The target was a YgjP-like metallopeptidase domain-containing protein from Kyrpidia, and the binder was a minibinder of 64 residues. Every structure and every binding outcome described here was computed, not measured.

Target sequence: MPLIELDGEPLEYTLIYRPNKKRLTLRVGWDGTIRVSAPLGVAIETIEEFLRQKAKWILVKRMEFARLRASVPQKTYSPGDVFHFLGEPYPLQIKETFTGTPGSLRLTEGHFYAEINPSWDAETRRERLSHLFREWYHRAGYHWALHRIAVYGEKLRCFPEKVAIRDQKTRWGSCTSKGAIYLNWRIFMAPPHVVDYVIVHELAHLRHFDHSPRFWELVESALPTYADAKAWLKEYGLTLDL

Starting binder sequence: MSFFEVLAKLIKEFEKDGSSYKFYHKPLDDPDGNIYEVVLEHKGKKYRLRYNYDNFRLLSIYEE

Co-folded model of the target and the binder:
Amino acid sequence: MPLIELDGEPLEYTLIYRPNKKRLTLRVGWDGTIRVSAPLGVAIETIEEFLRQKAKWILVKRMEFARLRASVPQKTYSPGDVFHFLGEPYPLQIKETFTGTPGSLRLTEGHFYAEINPSWDAETRRERLSHLFREWYHRAGYHWALHRIAVYGEKLRCFPEKVAIRDQKTRWGSCTSKGAIYLNWRIFMAPPHVVDYVIVHELAHLRHFDHSPRFWELVESALPTYADAKAWLKEYGLTLDL
Amino acid sequence: MSFFEVLAKLIKEFEKDGSSYKFYHKPLDDPDGNIYEVVLEHKGKKYRLRYNYDNFRLLSIYEE
């Protein structure tokens, strides 16, 4: 990854050249990663000048995200630890099993129930439970999204060619030019009205690839209260993690 | 007609009178792991839609 110094701080960034890109664009991810998308043939010197012109904005955003991340308690995966699904809190219960199916996780009757191998050390237990929760959110998120996409796809009169739940570092969802919609597994911790907003946002991209007034009119037509969900994500989105 | 188009039309029909319906799905036990089933239950009838996960092609629909 290329390196640049901004106000005395050396920073790595990802540079991606795209054939149909018309302008340089810049994103700062929630983990502090920097991504530049550039038209083909743009010189590295032009990219570096672009980044230096944006240096204050980049550094402020990175500090803001770092502060928000520091305010979120780390999960210890201990009994009673709380995990959210669709805005609701569910405490974790752990069962050690010698003869059953260790390494399983399910949500039933208001609790997450994990079956673990008692021979796992603390680091292995944490890594295995983290993986089980990620897999659980992928599966539960797909199930939930499938229904919501059917509902809102009808309202918007468009349907995706593909739906998958993904681990995305800079966004809650995405839509490709081939009609694939990817949703961040983390959004399924958020309340249903927020999940619906992300889904409608990506479905609207099947009709309007930019964020023009026509795009937002389409979003509003399906979800008139979308501003509440957008504000919720601005304030709480970075708390959606394990 | 694609899986989503059929699914959405059924849901829209069920919602016309304000009545409730149940929606659930699971993968089928197939060799490639890419055939999924959605079941809708509305007013005592079940509608089973089987589809290909990779391309959302509707494979079958059955009413019970």

The starting design laid its first helix and its small sheet against two target helices and the loop and strand that follow them. Binder numbers stop at 64 and the target residues at this site run from 142 to 163, so the number tells the two chains apart. From the binder's helix, F4 reached into a greasy patch formed by L146, I149, A150, F159, P160 and V163, while K12 made a salt bridge with E154. From the loops and strands, Y21 hydrogen-bonded to H147, Y51 hydrogen-bonded to Y142, F23 and H25 covered H143 and L146, Y36 and Y53 rested on Y142, and F56 sat against K162 and V163. Mutations were then tried in turn, each candidate built on the current lead.

The first candidate carried E5→K, on the helix, and Y53→K, in a loop. Modelled with the target, it was seemingly a stronger binder, and it became the current lead. K5 kept the contact with F159 that E5 had made, while K53 only grazed Y142, where the tyrosine had rested. The site includes acidic E154 and E161, so added positive charge may have helped, though no new contact showed it.

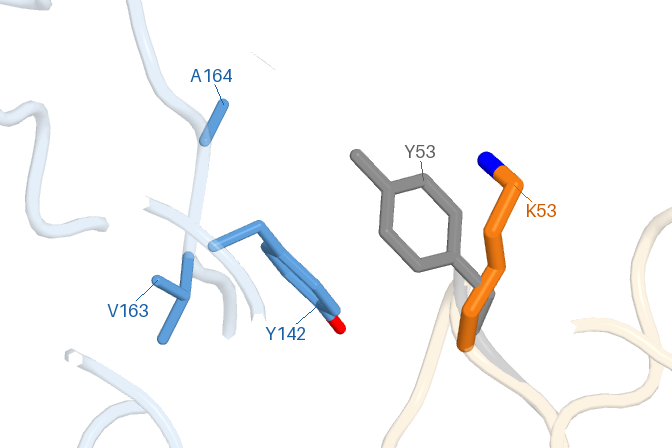
Close-up of Y53→K near target residues Y142, V163 and A164, with the old side chain gray, the new one orange and the target blue. These views use one predicted model apiece and draw its polar contacts as dashes; the description keeps to bonds found in a majority of the models.

Next came S2→N, in the loop before the helix, and H25→V, on the first strand. The predicted effect on affinity was beneficial, and both mutations were kept. N2 gained a side-chain hydrogen bond to the backbone of P160, where S2 had no steady contact. V25 still covered H143 and L146 but gave up Y142 and a hydrogen bond from the binder's backbone to H143. Valine's greasy side chain probably suited L146.

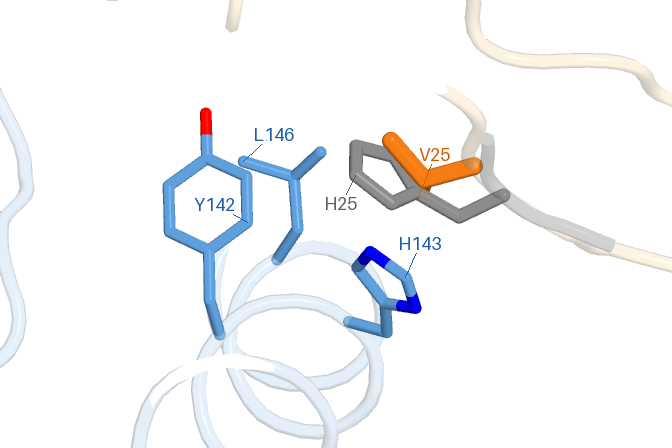
Close-up of H25→V beside target residues Y142, H143 and L146.

The next candidate combined N2→H, F23→L and Y51→D. Against the target it was predicted to perform far worse than the current lead, which stayed in place. The model placed this variant too uncertainly for its contacts to be read. At stake were N2's bond to P160, F23's packing on L146 and H147, and Y51's hydrogen bond to Y142. Aspartate's charge may have been unwelcome in a spot tyrosine had filled, but the three mutations cannot be separated.

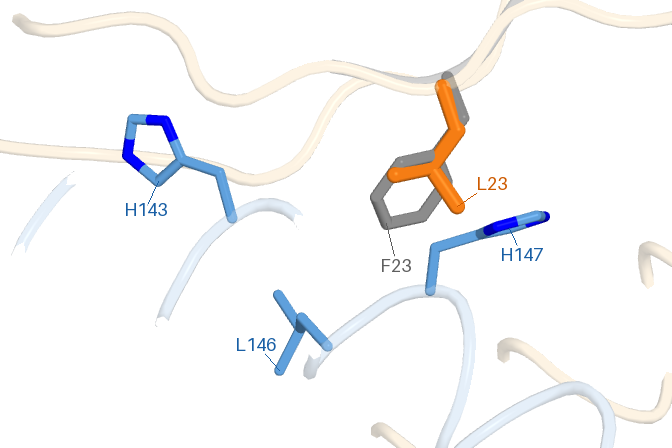
Close-up of F23→L, laid onto the earlier design's pose, with target residues H143, L146 and H147.

F23→L then returned with F56→V, on the fourth strand. All told, this candidate was predicted to bind the target about as strongly as the lead, which was left unchanged. L23 held H147 but lost L146. F56 had touched Y142, L146, K162 and V163; V56 touched only E161. Elsewhere F4 gained A150, A8 gained F159 and Y51 gained L146, which may have offset what the smaller side chains gave up.

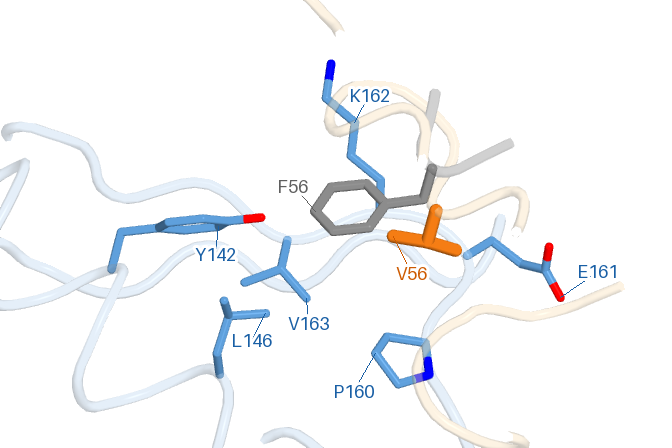
Close-up of F56→V among target residues Y142, L146, P160, E161, K162 and V163.

The following candidate paired F4→P with F56→L. It was expected to bind less avidly than the current lead and was dropped. P4 merely brushed A150, F159 and P160, where F4 had packed firmly across the greasy patch. L56 shifted to P160, E161 and K162. Proline is much smaller than phenylalanine, which may account for the lost grip at position 4, though L56 could have contributed.

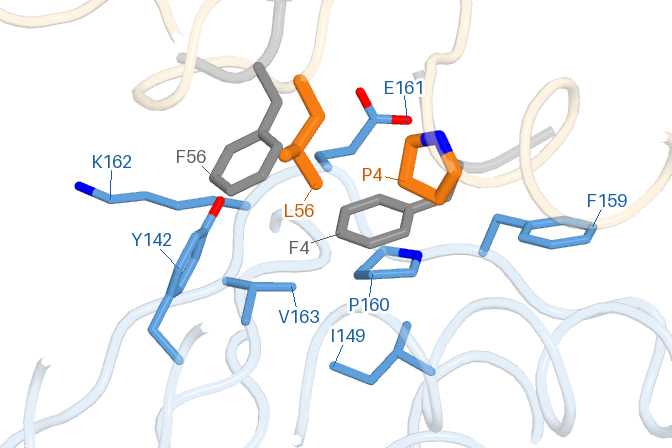
Close-up of F4→P and F56→L with target residues Y142, I149, F159, P160, E161, K162 and V163.

Then came L7→E on the helix, Y36→N on the second strand and Y51→L on the third. In the model this was seemingly a much weaker binder, and the lead stood. Again the pose was too uncertain to trust. In the lead, L7 had lain on A150, Y36 had packed on Y142, and Y51 had hydrogen-bonded to Y142. Glutamate's charge was probably a poor match for A150, but any of the three changes could have done the harm.

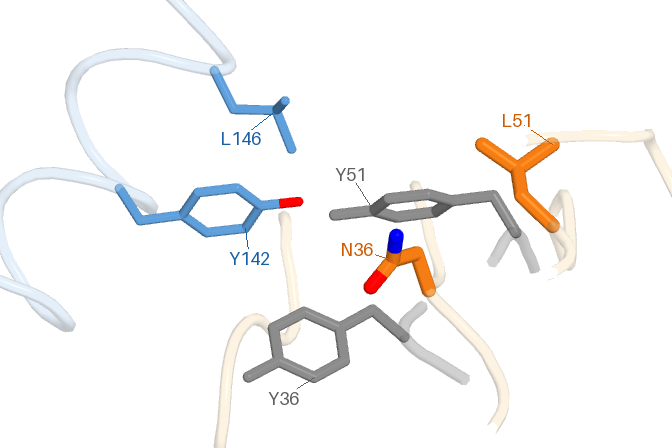
Close-up of Y36→N and Y51→L, laid onto the earlier design's pose, near target residues Y142 and L146.

Another candidate held F4→W, F23→L and K53→P. The predicted effect on affinity was strongly detrimental, so the lead was retained. W4 kept every contact of F4 and added A150 and a side-chain hydrogen bond to the backbone of P160. L23 again kept only H147, and P53 grazed Y142 as K53 had. Yet N2 lost P160, K5 lost F159 and K12 lost its packing on E154. Tryptophan's bulk may have disturbed these neighbors, though P53 is not cleared.

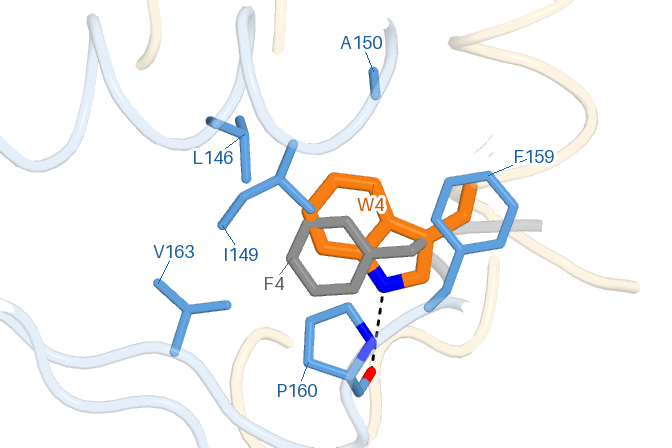
Close-up of F4→W among target residues L146, I149, A150, F159, P160 and V163.

F23→I and V25→K, both on the first strand, followed. Against the target this candidate was predicted to perform far worse than the current lead, and it was not adopted. I23 kept H147 and gained a hydrogen bond from its backbone to H143, but lost L146. K25 only skimmed Y142 and H143, leaving L146 as well. Lysine's charge was probably ill suited to that greasy neighbor, although I23 may share the blame.

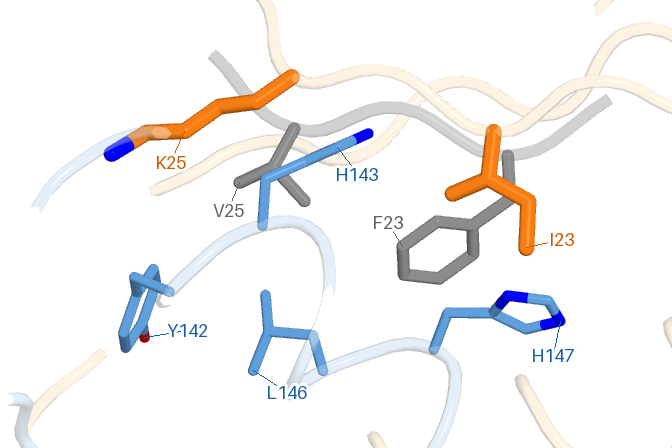
Close-up of F23→I and V25→K near target residues Y142, H143, L146 and H147.

F4→L and F56→V were tried together next. All told, the candidate was predicted to bind the target more strongly, and it took over as the lead. L4 retained L146, I149, F159 and P160, losing only V163, while V56 once more touched just E161. A8 gained F159, and F23 gained packing on H143 and a hydrogen bond from its backbone to that residue. Leucine, though smaller, was still greasy enough for the patch; the contacts do not show which mutation helped.

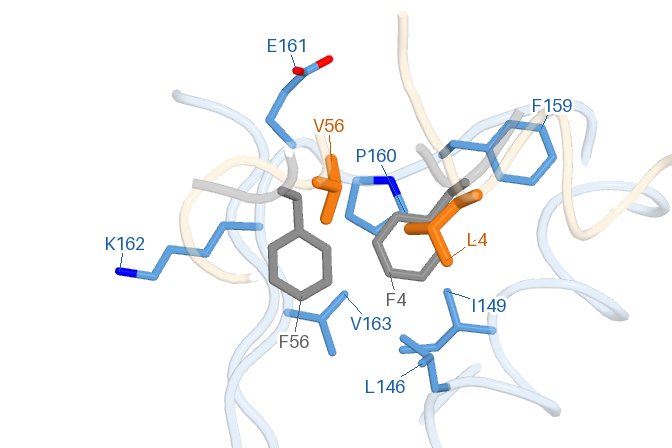
Close-up of F4→L and F56→V with target residues L146, I149, F159, P160, E161, K162 and V163.

A8→R, on the helix, was then combined with Y51→F. The result was expected to bind far less avidly than the current lead, which remained. No reliable pose emerged. A8 had rested on A150 and F159, and Y51 had hydrogen-bonded to Y142. Arginine's size and charge may have been too much for a place held by alanine, but the loss of tyrosine's hydroxyl at position 51 is an equally open explanation.

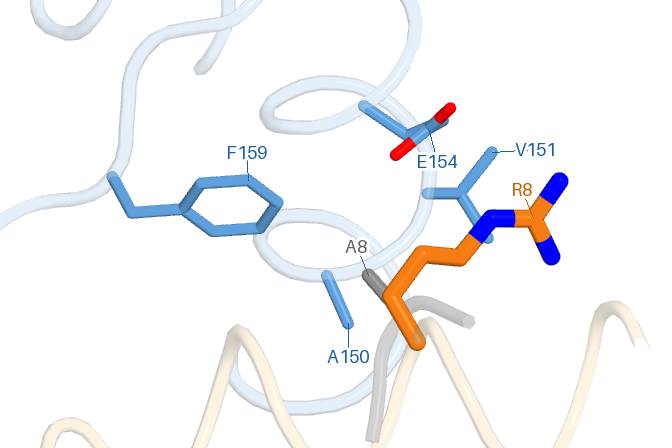
Close-up of A8→R near target residues A150, V151, E154 and F159.

A8→G came next, along with I61→L on the fourth strand. Modelled with the target, this was seemingly a stronger binder, and it became the lead. G8 only skirted A150 and E154, and position 61 had no steady target contact before or after. I11 gained V151, while L4 lost F159. The contacts do not clearly explain the gain.

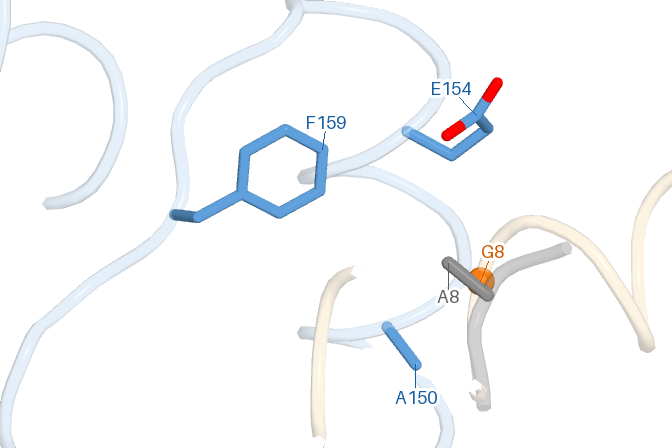
Close-up of A8→G near target residues A150, E154 and F159.

The next candidate brought F3→V, V56→N and Y62→R. The predicted effect on affinity was beneficial, and all three were carried forward. V3 gave up F3's contact with L146, and position 62 touched nothing steadily in either form. N56 kept E161, added a backbone-to-backbone hydrogen bond with it, and formed a side-chain hydrogen bond to the backbone of P160. Asparagine's polar side chain can make such a bond and valine's cannot, a likely but unisolated source of the gain.

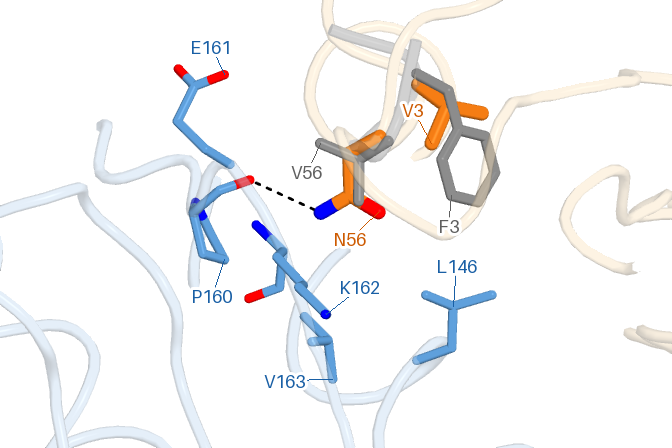
Close-up of F3→V and V56→N with target residues L146, P160, E161, K162 and V163.

Y21→S and Y36→S were tested together. Against the target the candidate was predicted to perform far worse than the current lead, and it was set aside. Y21 had packed on and hydrogen-bonded to H147, and Y36 had packed on Y142; neither serine kept a steady contact. Y51 also lost L146. Serine was probably too small to replace either tyrosine.

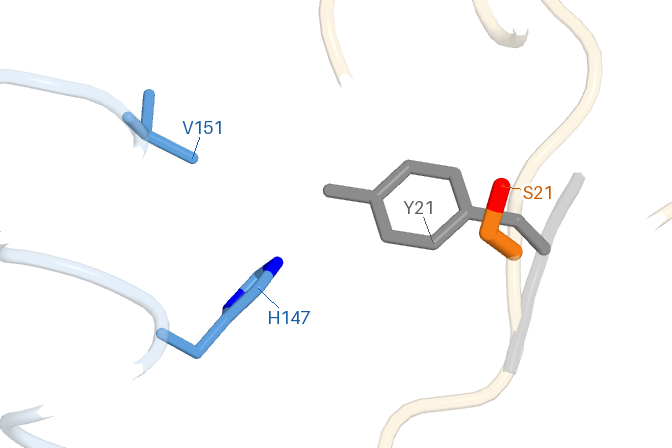
Close-up of Y21→S near target residues H147 and V151.

I11→A and Y51→W followed. All told, this candidate was predicted to bind the target much more weakly, so the lead held. A11 barely met V151, which the larger isoleucine had covered. W51 kept the hydrogen bond to Y142 and packed on both Y142 and L146, yet N56 lost its backbone pairing with E161. The contacts at position 51 therefore do not explain the drop.

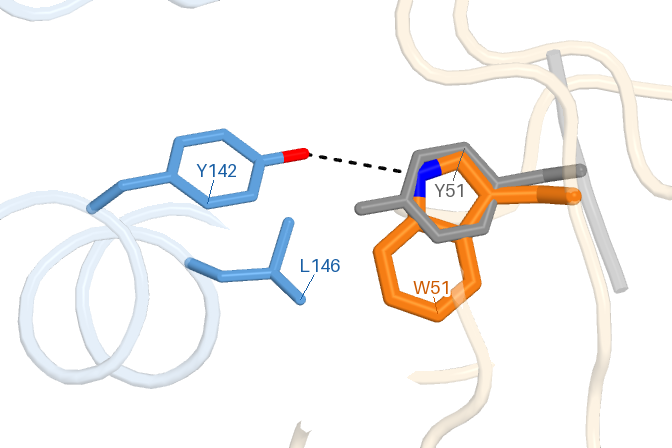
Close-up of Y51→W beside target residues Y142 and L146.

The last candidate combined L4→Y, F23→Y and Y36→F. It was expected to bind far less avidly than the current lead and was rejected. Y4 kept L4's contacts and added V163, Y23 gained side-chain hydrogen bonds to the backbones of H143 and H147, and F36 still packed on Y142. N56, however, lost its packing and backbone pairing with E161. So large a fall is not explained by contacts that mostly survived.

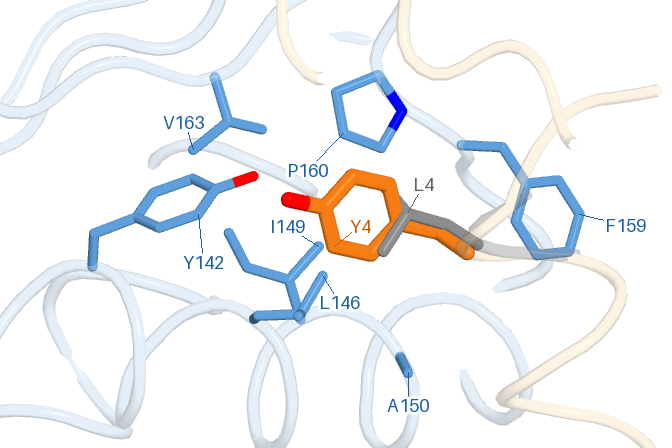
Close-up of L4→Y among target residues Y142, L146, I149, A150, F159, P160 and V163.

The best design overall was therefore the candidate with F3→V, V56→N and Y62→R, built on the mutations kept before it. It was predicted to bind far more strongly than the starting design, with a confidently modelled interface.

Final binder sequence: MNVLKVLGKLIKEFEKDGSSYKFYVKPLDDPDGNIYEVVLEHKGKKYRLRYNKDNNRLLSLREE

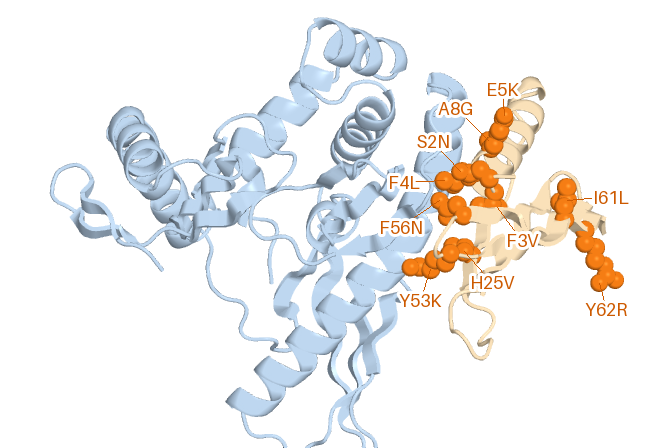
The whole final complex, with the target pale blue, the binder pale orange and the side chains that differ from the start shown as orange spheres.

For this target, the predictions favored a greasy, mid-sized side chain at position 4, where leucine met L146, I149, A150 and P160, and something very small at position 8. They favored tyrosine at 21, for H147, and at 36 and 51, for Y142; every replacement tried at these three positions sat in a far weaker candidate, though always alongside other mutations. Phenylalanine served well at 23, where leucine was tolerated once, and valine suited 25, beside H143 and L146. Asparagine looked useful at 2 and 56 for bonding to the backbone of P160, and K12, never varied, held E154 by charge. Things to avoid, less certainly because mutations came together, were charge at positions 7, 8, 25 and 51, proline at 4, and trimming isoleucine at 11. Added contacts alone were a poor guide: bulkier aromatics at position 4 touched more of the target, yet appeared only in candidates predicted to be far weaker.